Biochemist: Our starting design is a nanobody against a head decoration protein from Vibrionaceae.

The target: MASVTSEERNIESGIIFGMICDDAIIASGAGAVEELTVLAYDAANKKYIPCDPTADPSDPASEPSCLVALGGAVDATSEDKYTRVIIQCEVDESRIVLAAGAADDVRVALREKGIILRKAVDDRV

The nanobody: QLQLVESGGGLVQAGGSMRLSCAASRNTGYLTMGWHRQAPGKQRELVAKIEYEETDYADSVKGRFTISRDNTKNTVYLQMNSLKVEDTAVYYCAARFNDRKWSYWGQGTQVTVSS

Here is the predicted structure of the unmutated complex.
Amino acid sequence: MASVTSEERNIESGIIFGMICDDAIIASGAGAVEELTVLAYDAANKKYIPCDPTADPSDPASEPSCLVALGGAVDATSEDKYTRVIIQCEVDESRIVLAAGAADDVRVALREKGIILRKAVDDRV
Amino acid sequence: QLQLVESGGGLVQAGGSMRLSCAASRNTGYLTMGWHRQAPGKQRELVAKIEYEETDYADSVKGRFTISRDNTKNTVYLQMNSLKVEDTAVYYCAARFNDRKWSYWGQGTQVTVSS
């Protein structure tokens, strides 16, 4: 597969590979979301919200779906905001942004979506 | 976890007014927020709810109570006017996603209306 880089992205040291992006609406009330924030999908309203893997299972915030794309930061405090999201990639886990929890809380669910979190440090013998 | 903390309750004369506040630990703008109350010996009842701009009220409080929110402060309010003795209860802030069950609850704040 040929690699494609948007004009807004800089390939940072070893962090993001195989990125596939899509358009997204960040729901009003989500607040300020930064690039590489883990998002959940509110299917009933067809909008994204920040992921909180510690949330109640009935809250769509509990189920990770994608990441805010590089250059995709928006402030959706008072209204819906259009942006780009990463739906597939391989990324250094230290780069993702979570409002609560840690990378291990979202690893399996993101992998099932096509987002692979990698450790930055090589194994040692 | 989303934390909800109520404040503003207390003692008020019948016919008076009081404003309750519910501070949330994170953004709740995508959730339905509601005020419930429980009078002694009674079942907890929904008093008011807000989902985005849509508000709804129990018949017993229509025209007297107003629910509102300020997403920049993660706070939901209940303005209670023309208070009656029968409004005496513990008032709880709660949150749910859409029409699902209320999953998050505050500790409650006592409102006492004296005649």

How does it sit?

Structural biologist: Mainly with CDR1 and CDR3 against acidic target loops. Numbering each chain sequentially, without an antibody scheme, the binder's Arg26 forms salt bridges with target Asp52 and Asp59, and its Tyr30 and Tyr104 also hydrogen-bond to Asp59. Its Phe97 lies against target Asp42 and Pro60. These structures and all effects on binding are computed, so they are plausible estimates rather than measurements.

Biochemist: The first trial is E53D/F97L. Binder Glu53, in CDR2, has no steady contact, while Phe97, in CDR3, has the packing you describe. What's the verdict?

Structural biologist: Unfavorable: weaker predicted binding, with no reliable pose. Leucine may cover that patch less well than a ring, though either mutation could be responsible. The start remains the parent sequence, which changes only when a trial improves on it.

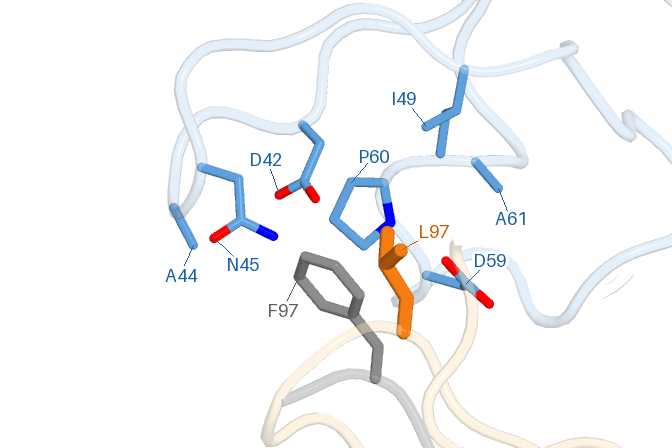
F97L near target Asp42 and Pro60, with the old side chain gray, the new one orange and target residues blue. The close-ups each come from a single predicted structure, whose polar contacts are dashed; a bond that most other predictions lack is treated as absent in the text.

Biochemist: F97K/Y104R replaces that ring and CDR3's Tyr104, which contacts target Asp56 and Asp59. Might it bind more poorly?

Structural biologist: Yes, far poorer binding is expected, and its placement is uncertain. Positive charges apparently cannot replace these rings, even beside aspartates.

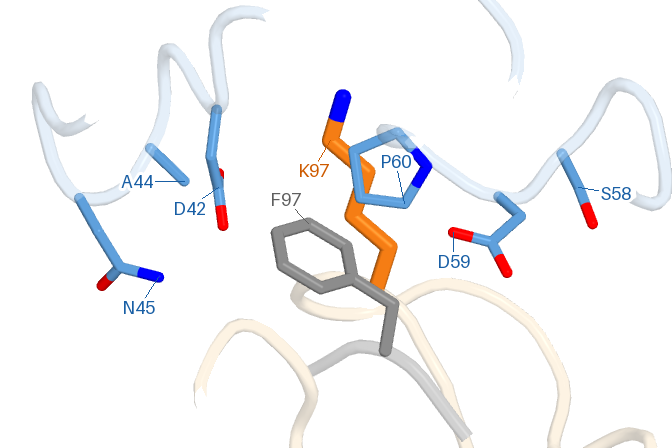
F97K near target Asp42, Asp59 and Pro60.

Biochemist: G29T/Y104S changes the same tyrosine and binder Gly29, which grazes target Ser28 and Gly29. Does it outperform the parent sequence?

Structural biologist: No, it is predicted to underperform badly, with no settled pose. Serine may be too short to reach the aspartates, or threonine may crowd CDR1.

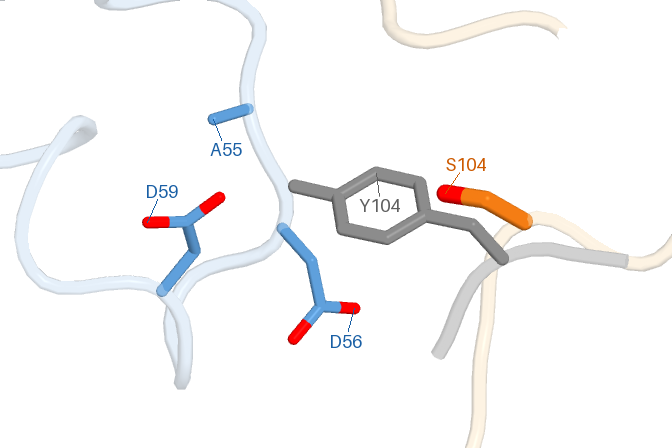
Y104S overlaid on the parent's pose, near target Asp56 and Asp59.

Biochemist: Binder Tyr30 rests on target Ile49 and Asp59, while CDR2's Tyr52 brushes target Ala27, Ser28 and Asn45. Does Y30N/Y52G leave binding unchanged?

Structural biologist: No, predicted binding drops sharply, and no dependable pose emerges. I suspect the loss of Tyr30's packing, but the mutations aren't separated.

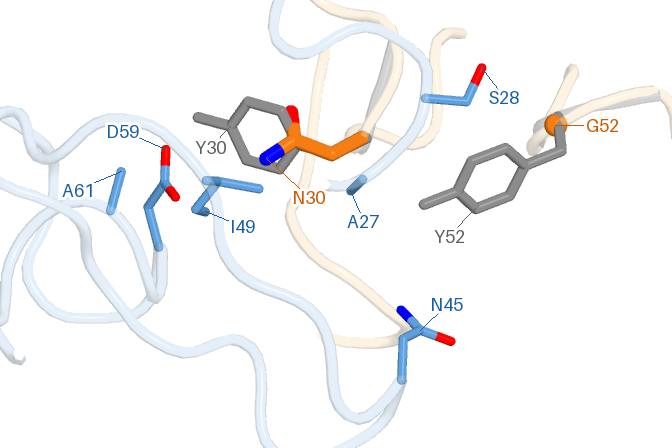
Y30N/Y52G overlaid on the parent's pose, near target Ser28, Asn45, Ile49 and Asp59.

Biochemist: Y104R alone replaces the tyrosine that hydrogen-bonds to target Asp59 and the Asp56 backbone. Does it raise, lower or preserve binding?

Structural biologist: It lowers predicted binding and leaves the pose unclear. This site seems to value tyrosine's shape and bonding geometry over a complementary charge.

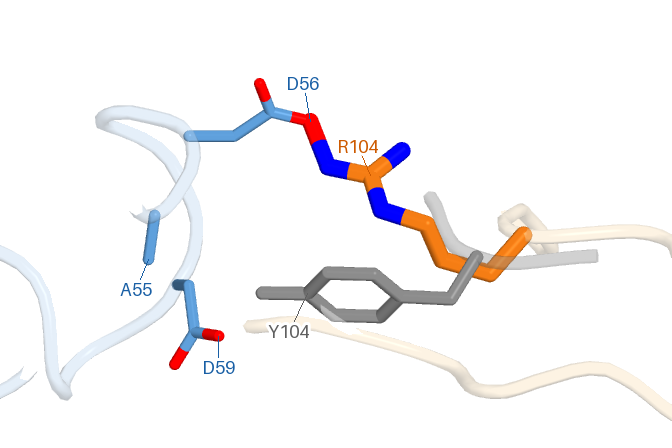
Y104R near target Ala55, Asp56 and Asp59.

Biochemist: R26Y/Y52H gives up the binder's salt bridges to target Asp52 and Asp59 and changes its peripheral Tyr52. Would that be a step backward?

Structural biologist: No, a predicted step forward, and both mutations enter the parent sequence. Tyr26 hydrogen-bonds to target Asp52 and lies against it and Ala99, while His52 only grazes target Ser28. Binder Gly29 gains a backbone hydrogen bond, although Asn27 and Tyr30 lose theirs to target Gly29 and Asp59, respectively. Tyr26's combination of packing and bonding may explain the gain, but His52 could contribute.

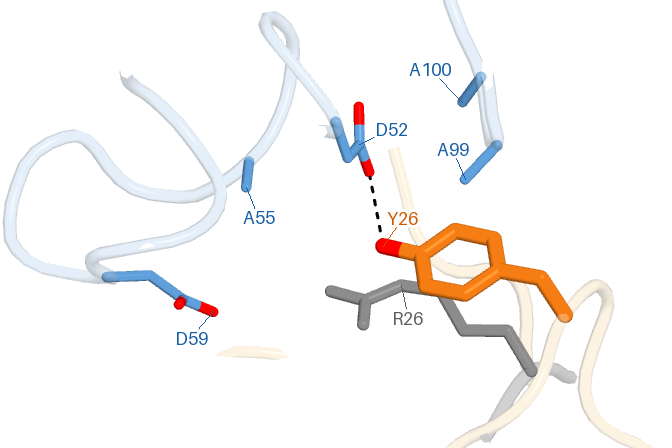
R26Y near target Asp52, Asp59 and Ala99.

Biochemist: Asn98 in CDR3 has no lasting target contact. What's the verdict on N98G?

Structural biologist: Favorable: stronger predicted binding, so it is kept. Gly98 has no steady contact either, but binder Phe97 now reaches target Ile49, and binder Arg100 meets target Pro60. Glycine may let the loop settle more comfortably.

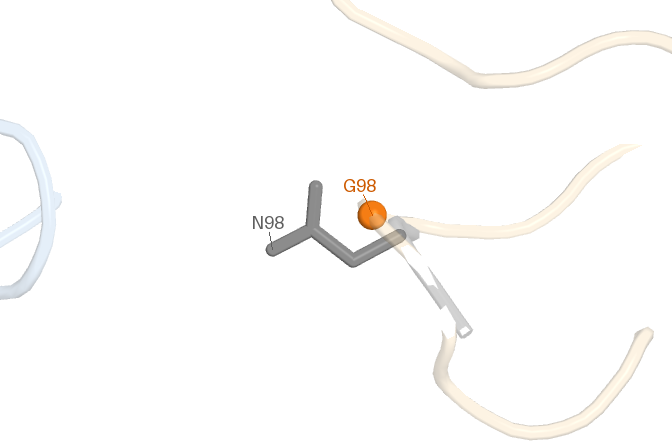
N98G, with no target residue close enough to draw.

Biochemist: Y26F removes the binder hydroxyl beside target Asp52. Might that bind more poorly?

Structural biologist: Yes, much poorer binding is expected, with no trustworthy pose. Since the ring remains, the hydrogen bond to Asp52 probably matters greatly.

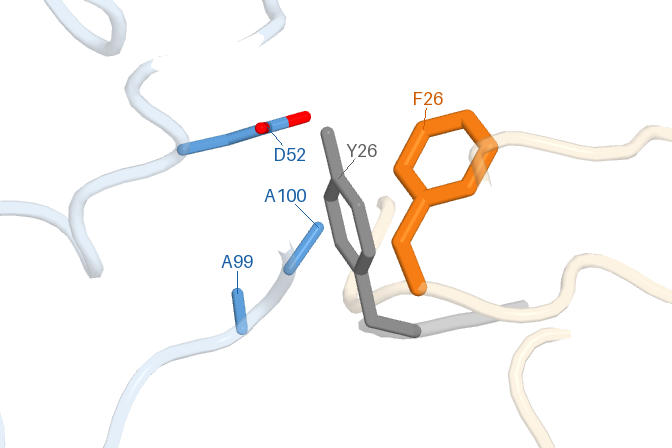
Y26F overlaid on the parent's pose, near target Asp52 and Ala99.

Biochemist: Binder Gly29 bonds backbone to backbone with the target's own Gly29. Does G29R outperform the parent sequence?

Structural biologist: No, it should fall far short in predicted binding, and it cannot be placed reliably. Such close backbones probably leave little room for a side chain.

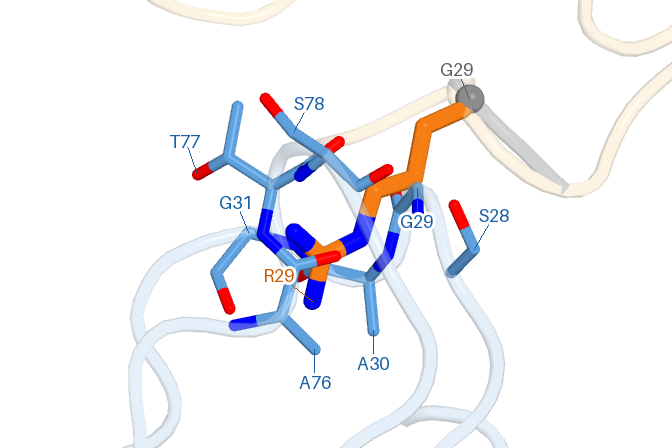
G29R overlaid on the parent's pose, near target Ser28, Gly29 and Ala30.

Biochemist: Binder Asn27 touches target Ala30, and binder Phe97 touches target Asp42, Ile49 and Pro60. Does N27S/F97Y leave binding unchanged?

Structural biologist: No, predicted binding goes up, and both are carried forward. Ser27 hydrogen-bonds to the Ala30 backbone, and Tyr97 to Asp42 while still lying against Pro60. Binder Tyr30 regains its bond to target Asp59, though some packing elsewhere is lost. The added hydrogen bonds plausibly help, but neither mutation can take sole credit.

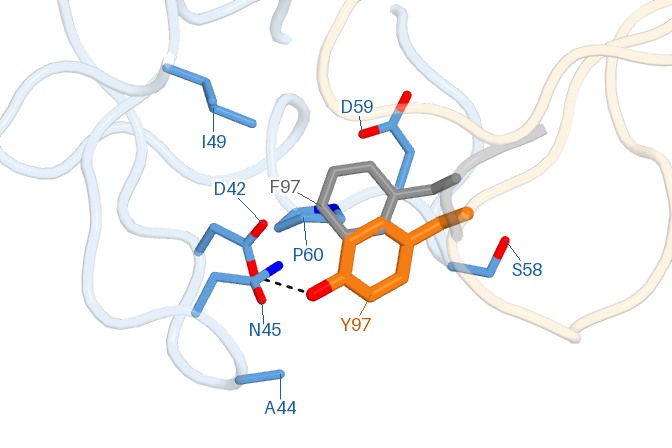
F97Y near target Asp42, Ile49 and Pro60.

Biochemist: G29Q/Y30K changes CDR1's backbone-bonded glycine and its tyrosine on target Ile49 and Asp59. Is binding raised, lowered or preserved?

Structural biologist: Greatly lowered in the prediction, with no clear pose. Glutamine may crowd the backbone contact, and lysine lacks a flat face for Ile49.

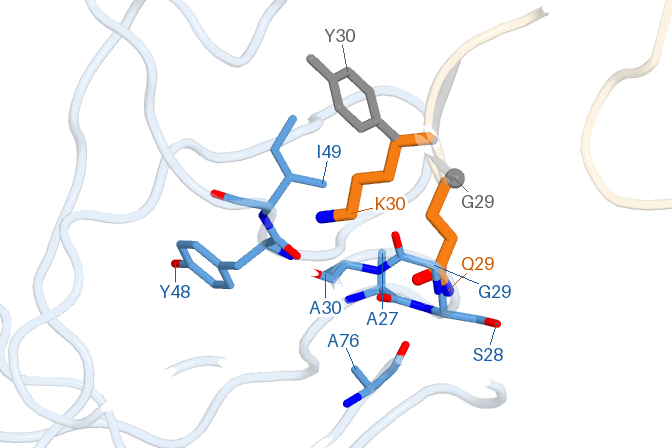
G29Q/Y30K overlaid on the parent's pose, near target Gly29, Ala30 and Ile49.

Biochemist: Binder Tyr97 and Ser103 hydrogen-bond to target Asp42 and Asp56, respectively. Would Y97I/S103N be a step backward?

Structural biologist: Yes, modelled binding worsens greatly. Ile97 touches target Asp59 and Pro60, and Asn103 touches Asp56, but both hydrogen bonds disappear. Binder Tyr30 and Tyr104 also lose bonds, suggesting that packing alone cannot hold this polar network together.

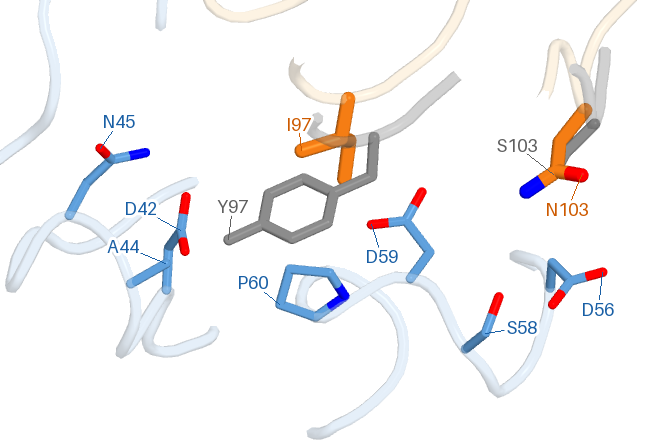
Y97I/S103N near target Asp42, Asp56, Asp59 and Pro60.

Biochemist: Binder Arg100 bonds to the target's Ser58 backbone, and Tyr104 still engages target Asp56 and Asp59. What's the verdict on R100S/Y104G?

Structural biologist: Unfavorable: binding is predicted to weaken. Ser100 only skims Ser58, Gly104 has no steady contact, and binder Tyr30 lets go of Asp59. Removing both large side chains probably leaves this loop poorly held.

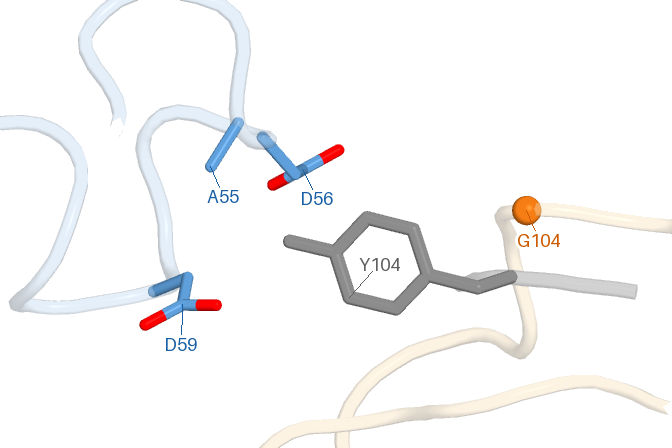
Y104G near target Ala55, Asp56 and Asp59.

Biochemist: Y104F removes just the hydroxyl from that tyrosine on target Asp56 and Asp59. Should we expect poorer binding?

Structural biologist: Yes, far poorer binding is predicted. Phe104 rests on target Ala55 instead, and binder Tyr30 loses Asp59. The hydroxyl probably helps position the ring, though the contacts don't explain why this costs more than the glycine-containing variant.

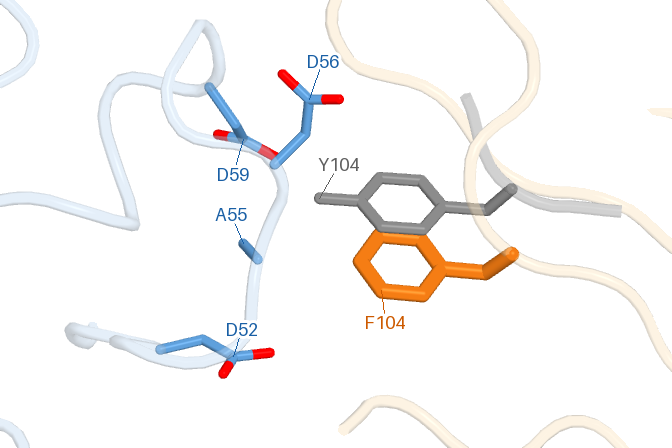
Y104F near target Ala55, Asp56 and Asp59.

Biochemist: Y26Q/R100L replaces the binder's ring on target Asp52 and Ala99 and its arginine at target Ser58. Does it outperform the parent sequence?

Structural biologist: No, its predicted binding is much weaker and its pose unresolved. Glutamine can donate a hydrogen bond but may lack the ring's reach and packing. Leucine could also hurt.

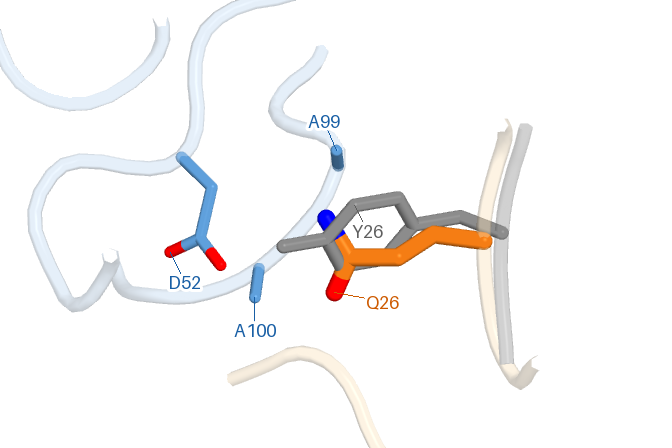
Y26Q overlaid on the parent's pose, near target Asp52 and Ala99.

Biochemist: In CDR1, Ser27 bonds to target Ala30, and Tyr30 to target Asp59. Does S27F/Y30R leave binding unchanged?

Structural biologist: No, computed binding falls steeply, without a convincing pose. Phenylalanine may be too bulky against the target's backbone, and arginine may not reproduce tyrosine's fit.

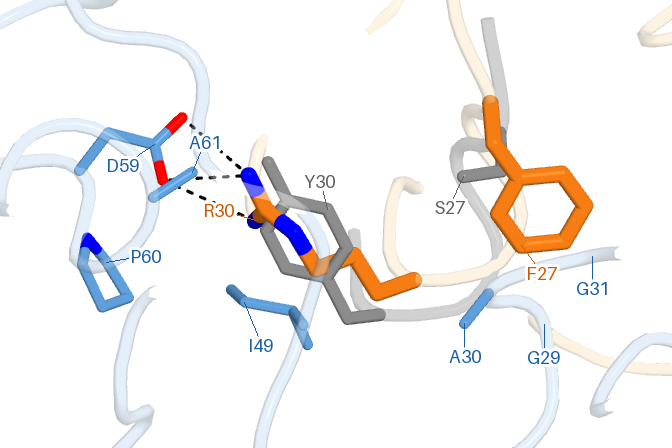
S27F/Y30R near target Ala30, Ile49 and Asp59.

Biochemist: Arg96 in CDR3 makes no consistent target contact. Does R96E raise, lower or preserve binding?

Structural biologist: It lowers predicted binding substantially. Glu96 has no steady contact either, yet binder Tyr30 loses target Asp59. Direct contacts at position 96 can't explain this. Perhaps the negative charge repels the acidic surface or reshapes the binder's loops.

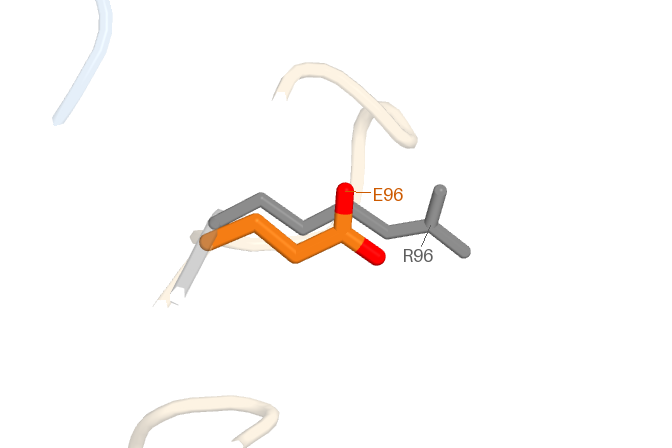
R96E, with no target residue near enough to show.

Biochemist: Y30D/Y104W replaces both binder tyrosines that bond to target Asp59. Would that be a step backward?

Structural biologist: Yes, a large one in the prediction, with no secure placement. Asp30 may repel Asp59, while tryptophan is bulkier than tyrosine and holds its hydrogen-bond donor elsewhere.

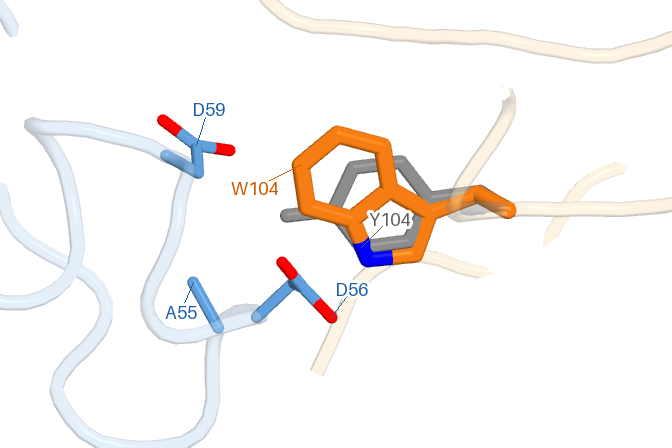
Y104W overlaid on the parent's pose, near target Asp56 and Asp59.

Biochemist: Y26I puts a branched hydrocarbon where binder Tyr26 meets target Asp52 and Ala99. What's the verdict?

Structural biologist: Unfavorable: much weaker predicted binding and an uncertain pose. Together with the phenylalanine and glutamine variants, this suggests the site prefers ring and hydroxyl together.

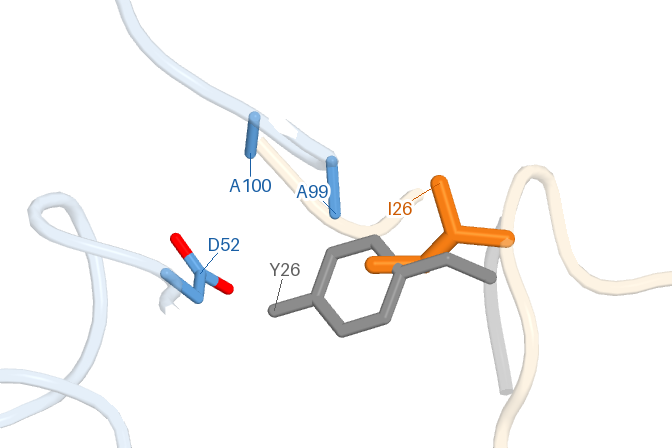
Y26I near target Asp52, Ala99 and Ala100.

Biochemist: Which design is best overall?

Structural biologist: The one carrying R26Y/N27S/Y52H/F97Y/N98G: QLQLVESGGGLVQAGGSMRLSCAASYSTGYLTMGWHRQAPGKQRELVAKIEHEETDYADSVKGRFTISRDNTKNTVYLQMNSLKVEDTAVYYCAARYGDRKWSYWGQGTQVTVSS

It is predicted to bind far better than the start, with moderate confidence in the modelled interface.

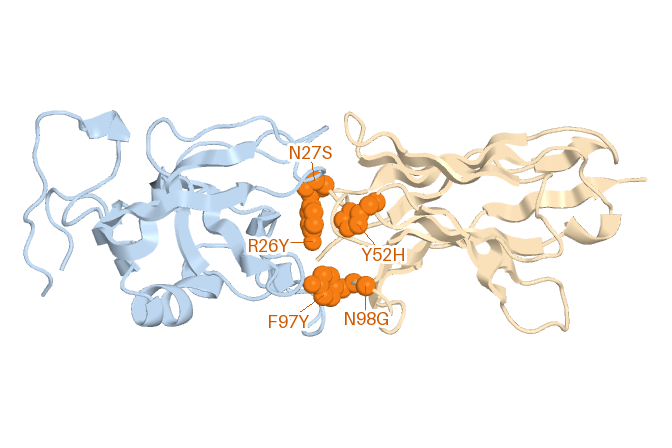
The final complex, with the target pale blue, the binder pale orange and side chains that differ from the start as orange spheres.

Biochemist: So what does this target want from a binder?

Structural biologist: The predictions favor tyrosines that lie against its surface while hydrogen-bonding to its aspartates: binder Tyr26 to target Asp52, Tyr97 to Asp42, and Tyr30 and Tyr104 to Asp59. The case for the hydroxyl is clearest at 26 and 104. Around these rings they favor small binder residues: Ser27 and Gly29 against the target's backbone, Ser103 beside target Asp56, and Gly98, probably for loop shape.

They disfavor stripping those hydroxyls, replacing the rings with aliphatic or charged side chains, adding bulk at binder position 29, and reversing Arg96's charge. Although the surface is acidic, no variant that trades an interface ring for lysine or arginine improves predicted binding.